Q: The target is the protein with UniProt accession O67189: METTIFQFQKTFFTKPPKERVFVLHGEEQYLIRTFLSKLKEKYGENYTVLWGDEISEEEFYTALSETSIFGGSKEKAVVIYNFGDFLKKLGRKKKEKERLIKVLRNVKSNYVFIVYDAKLQKQELSSEPLKSVASFGGIVVANRLSKERIKQLVLKKFKEKGINVENDALEYLLQLTGYNLMELKLEVEKLIDYASEKKILTLDEVKRVAFSVSENVNVFEFVDLLLLKDYEKALKVLDSLISFGIHPLQIMKILSSYALKLYTLKRLEEKGEDLNKAMESVGIKNNFLKMKFKSYLKANSKEDLKNLILSLQRIDAFSKLYFQDTVQLLRDFLTSRLEREVVKNTSHGG

The starting nanobody, numbered sequentially along its chain, is: QVQLQESGGGLVQPGGSLRLSCAASGFTFSSYDMSWVRQAPGEGREWVSSISDSGGHTYYADSVKGRFTIARDNVKNTLYLLMDSLKSDDTAVYYCAKEDYDWDFSGEFDYWGQGTQVTVSS

A: Every structure and binding outcome here is a prediction, with no experiment behind it.

Q: Compare the S106D/E108Y/Y111H variant with the starting template: which is predicted to bind more tightly?

A: Neither; they look equivalent, so the template stays. All three swaps lie in CDR3. D106 forms a salt bridge with target K38, which serine only grazed. Y108 lies against target K156 and hydrogen-bonds to it, whereas glutamate had no steady partner. Position 111 stays out of contact. The pose also shifts, trading contacts elsewhere, which may offset these additions.

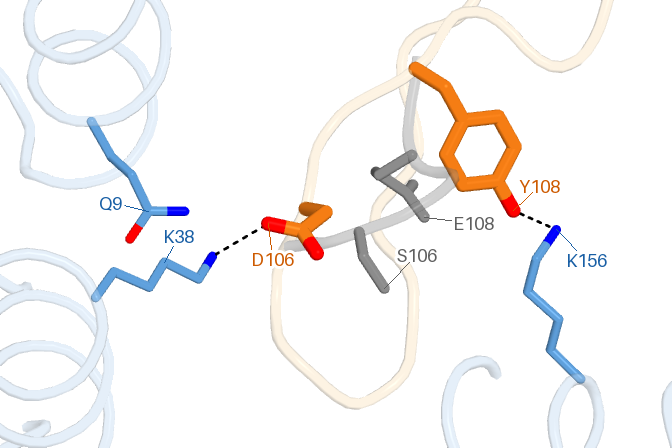
S106D and E108Y are shown near target Q9, K38 and K156, with old side chains gray, new ones orange and target residues blue. These views use one predicted model apiece and draw its polar contacts as dashes; the text goes by what most predictions agree on, which may be fewer bonds.

Q: Is the predicted effect of H57Y/E108S on affinity positive, negative, or null?

A: Null, and neither swap is kept. In CDR2, H57 only brushes target K119 and N143, while tyrosine rests on target E2, T3, T4 and V141 and hydrogen-bonds to E2. However, the binder shifts and its Y59 loses contact with that glutamate, so the rings may be competing for one surface. Position 108 remains unengaged.

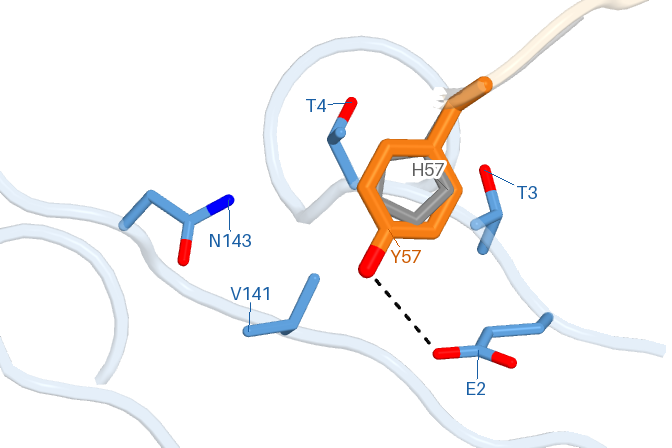
H57Y is shown near target E2, T3, T4 and V141, with the old binder overlaid on the new pose.

Q: True or false: Y101F/W103Q/D110Y is expected to cost the binder some binding.

A: True, a great deal, so the template stands. In its CDR3, Y101 sits against target F6, L145, R149 and L153, W103 against target K157, L184, K185 and V188, and D110 pairs with target K10. The variant cannot be placed reliably. Losing a large ring and a complementary charge could explain that, but no single swap can be blamed.

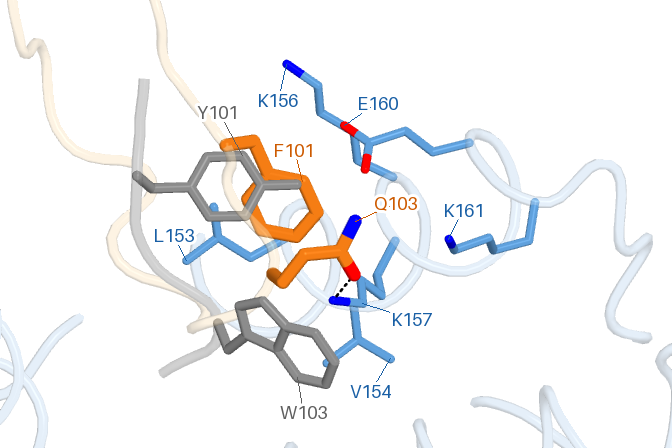
W103Q and Y101F are shown near target L153, V154 and K157, with the old binder overlaid on the new pose.

Q: Does S50T/Y59F/E99Y hurt predicted binding?

A: No, it is essentially unchanged, as is the template. In CDR2, position 50 stays marginal, and F59 still covers target E2, T4 and V141 but lacks tyrosine's hydrogen bond to target N143. In CDR3, Y99 preserves glutamate's hydrogen bond to target Q7 and also leans on target K10. Binder Y101 loses some packing, and the changes seem to cancel.

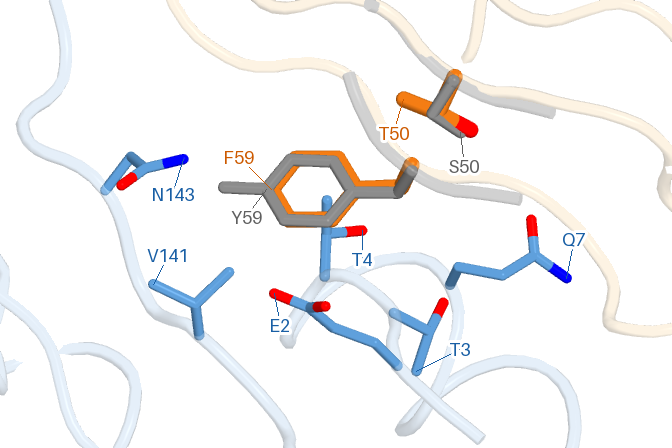
Y59F and S50T appear beside target T4, Q7, V141 and N143.

Q: Is E108Y/Y111H favourable or unfavourable for modelled binding?

A: Strongly unfavourable, so it is set aside. Neither original residue holds the target steadily, yet the variant has no dependable pose, and the contacts do not explain why. The same pair is neutral alongside S106D, suggesting that its effect depends on context.

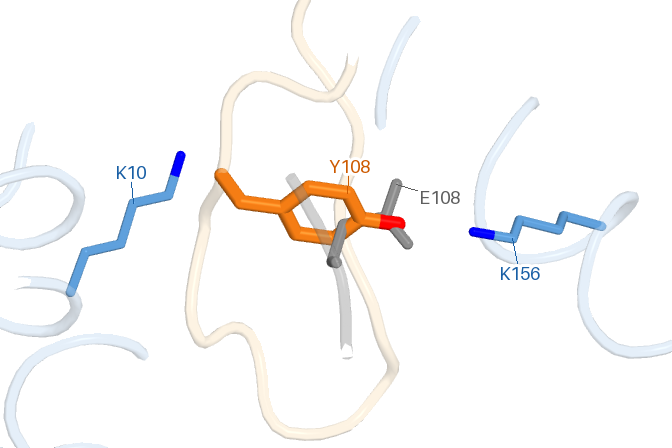
E108Y is shown near target K10 and K156, with the old binder overlaid on the new pose.

Q: Which is predicted to bind more tightly, the S50Y/H57S/E108Y/Y111H variant or the template?

A: The variant, by a wide margin, and it becomes the template. Where S50 merely skimmed target Q7, the longer tyrosine reaches target T4 and hydrogen-bonds to target N143. Binder S57 and Y108 make only glancing contacts, and H111 no steady one. Elsewhere, binder D33 and K65 gain salt bridges with target R149 and E2, respectively.

Since E108Y/Y111H alone fares badly, the two CDR2 swaps together make the difference. Perhaps the ring fills a gap while the smaller residue at 57 leaves it room.

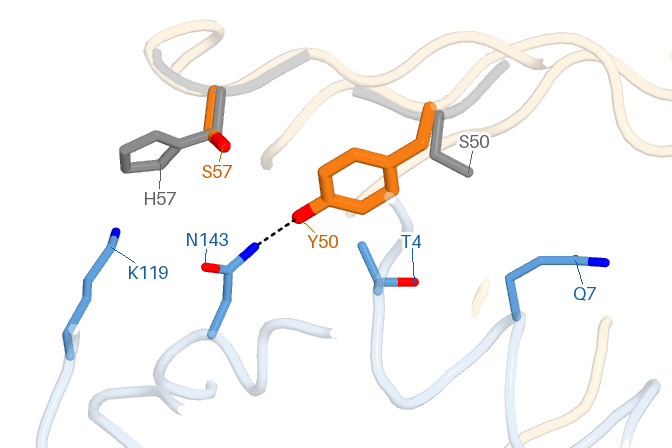
S50Y and H57S appear beside target T4, Q7, K119 and N143.

Q: Is the computed effect of Y50S/D53Y on affinity positive, negative, or null?

A: Sharply negative, so the template keeps Y50. Serine gives up the contacts with target T4 and N143 and hydrogen-bonds to target K10 in a shifted pose. Also in CDR2, Y53 meets target Q152, whereas aspartate grazed target S146. CDR1 loses contacts with target S146, E148 and R149. This fits Y50 steadying the pose, although D53Y may share the blame.

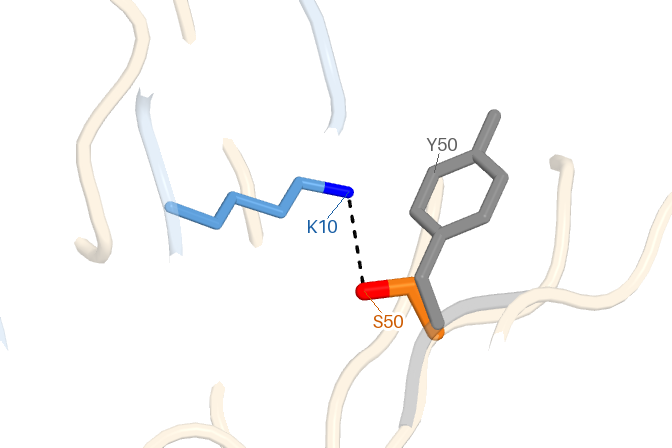
Y50S is shown near target K10, with the old binder overlaid on the new pose.

Q: True or false: S57E/D104E would weaken predicted binding.

A: False; it holds about level, and the template stays. E57 turns a faint contact with target N143 into a hydrogen bond and pairs with target K119. In CDR3, E104 keeps aspartate's salt bridge to target K185 and adds a backbone hydrogen bond to target K38, but approaches the negatively charged target E189. That repulsion and the loss of binder K65's salt bridge may cancel the gains.

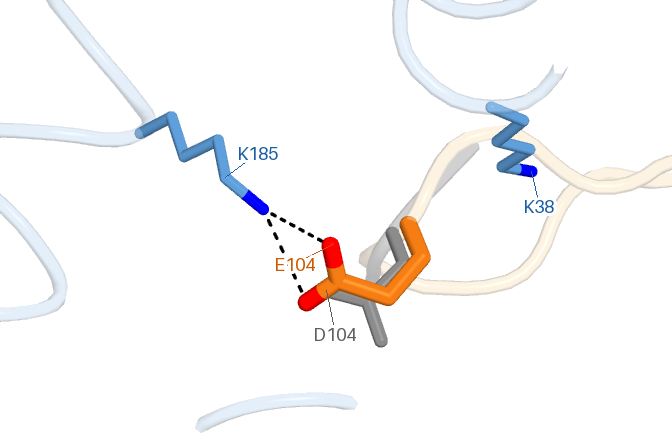
D104E appears with target K38 and K185.

Q: Does D33E/Y101F/D104E/G107A hurt modelled binding?

A: No, it helps slightly, and this becomes the template. In CDR1, E33 keeps the salt bridge to target R149 and now lies against that residue too. F101 stays on target F6, L145 and R149 while exchanging L31 for L153, a largely nonpolar patch suited to phenylalanine. E104 behaves as in the previous variant.

In CDR3, glycine at 107 hardly reached the target, whereas alanine nestles against target F6 and K10 and makes a backbone hydrogen bond to target Q9. A closer fit may explain the gain, though no swap is isolated.

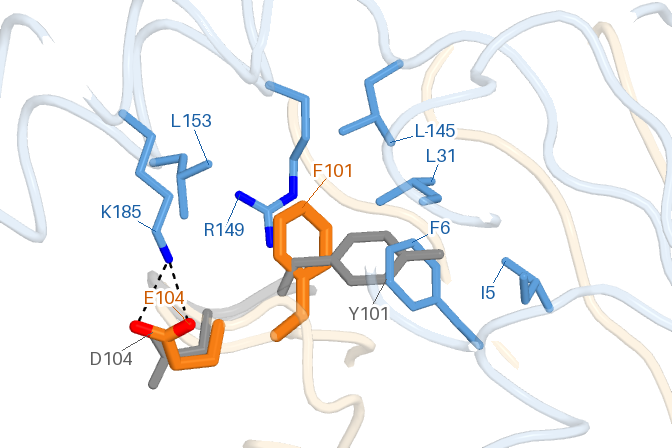
Y101F and D104E appear among target F6, L31, L145, R149, L153 and K185.

Q: Is S106W/A107V/Y108S favourable or unfavourable for predicted binding?

A: Very unfavourable, and it is dropped. W106 spreads over target Q9, F13 and K38 but forfeits serine's hydrogen bond to that lysine. V107 keeps target F6 while losing alanine's contacts with target Q9 and K10. S108 loses tyrosine's hydrogen bond to target K156. The added bulk may push this stretch of CDR3 away from its polar partners.

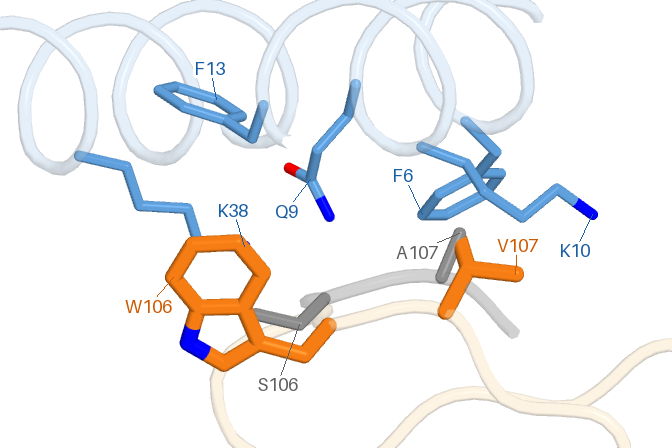
A107V and S106W appear beside target F6, Q9, K10, F13 and K38.

Q: Compare S57E/K98R/D100E/S106T with the template: which has the tighter predicted binding?

A: The variant, which takes over as template. E57 makes a salt bridge to target K119, where serine only brushed target N143. In CDR3, R98 has no steady contact, like the lysine before it. E100 retains the salt bridge to target R149 but loses the one to target K156, and T106 preserves the hydrogen bond to target K38. Binder W103 also gains contact with target V154. The new charge pair may help, but it also appears in the neutral S57E/D104E variant, so the credit stays with the combination.

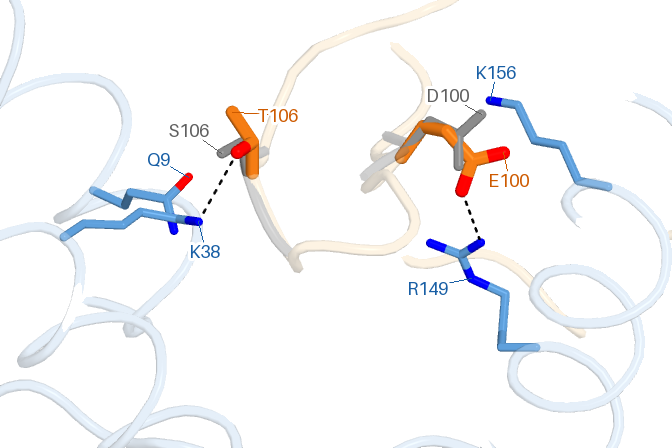
D100E and S106T appear with target Q9, K38, R149 and K156.

Q: Is the expected effect of S52T/E57D/D62K on affinity positive, negative, or null?

A: Probably negative, so the template stands. D57 loses the salt bridge to target K119, plausibly because aspartate is one carbon shorter. In the framework, K62 removes aspartate's like-charge encounter with target E19, but also leaves target M1 and only skims target S135. In CDR2, T52 just reaches target N143, where serine had no steady contact. Binder T106 also loses its hydrogen bond.

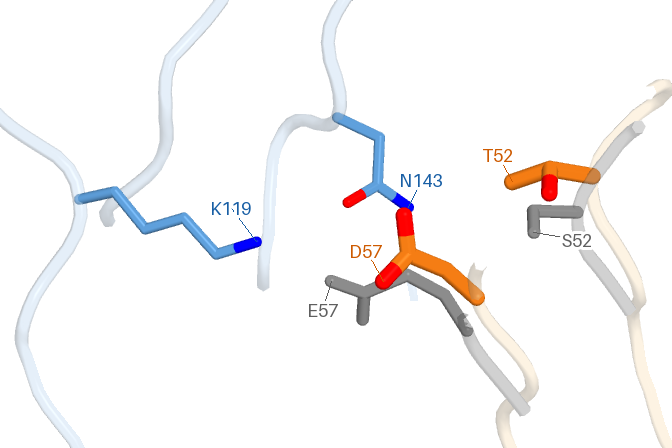
E57D and S52T appear beside target K119 and N143.

Q: True or false: E33M/E104D would cost some modelled binding.

A: False; it is retained, and the template is unchanged. M33 trades the salt bridge with target R149 for nonpolar contact with target F6 and L145, apparently an even exchange. D104 keeps glutamate's links to target K38 and K185 while avoiding target E189, with no evident net benefit.

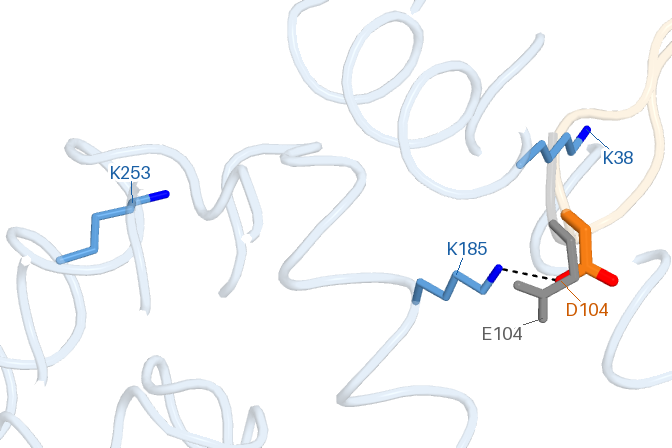
E104D appears with target K38, K185 and K253.

Q: Does E104D/A107V hurt predicted binding?

A: Yes, severely, and it is not kept. In the template, E104 engages target K38 and K185, and A107 fits against target F6, Q9 and K10. The variant yields no trustworthy pose to compare. E104D is tolerated alongside E33M, whereas both variants containing A107V fare badly, so the likelier culprit is a branched valine crowding a tight space.

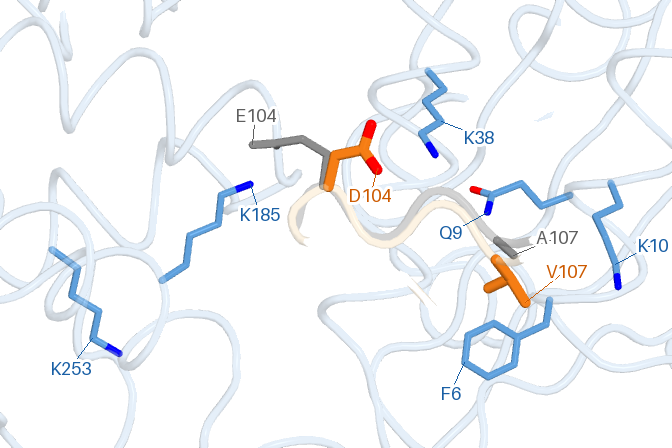
A107V and E104D are shown near target F6, Q9, K10, K38 and K185, with the old binder overlaid on the new pose.

Q: Which design comes out best overall?

A: The template that gains S57E/K98R/D100E/S106T, which has a confidently modelled interface and is predicted to bind far better than the start. In all, it carries D33E/S50Y/H57E/K98R/D100E/Y101F/D104E/S106T/G107A/E108Y/Y111H.

Its sequence is: QVQLQESGGGLVQPGGSLRLSCAASGFTFSSYEMSWVRQAPGEGREWVSYISDSGGETYYADSVKGRFTIARDNVKNTLYLLMDSLKSDDTAVYYCAREEFDWEFTAYFDHWGQGTQVTVSS

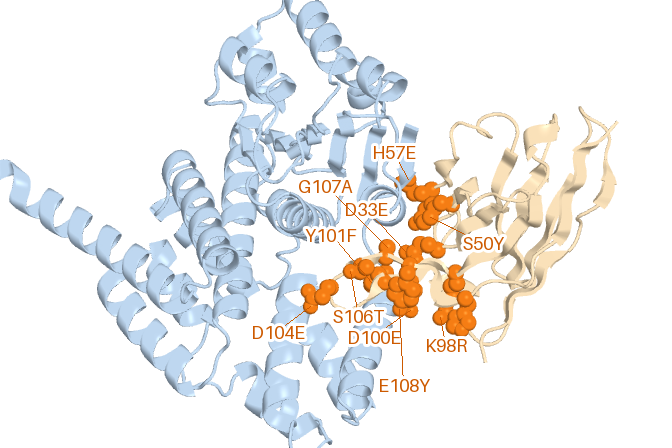
The whole complex shows the target in pale blue and the binder in pale orange, with side chains that differ from the start as orange spheres.

Q: What does this target want from a binder?

A: The predictions favour an aromatic CDR3 against the target's helices: F101 on target F6, L145 and L153, W103 on target V154, K157 and V188, and F105 on target F6, Y30 and L31. In CDR2, they favour tyrosine at 50 against target T4, and a ring at 59 over target E2 to T4 and V141.

Around those rings, they favour acids facing the target's basic residues: binder 33 and 100 with R149, 57 with K119, 99 with K10, and 104 with K185. Glutamate probably suits 57 better than aspartate, while 104 appears to accept either and 33 tolerates methionine. A small hydroxyl side chain at 106 and tyrosine at 108 supply hydrogen bonds to target K38 and K156, and alanine fits at 107.

Though the evidence comes from combined swaps, the predictions argue against removing the rings at 50 and 103 or adding much bulk at 106 and 107, especially valine at 107.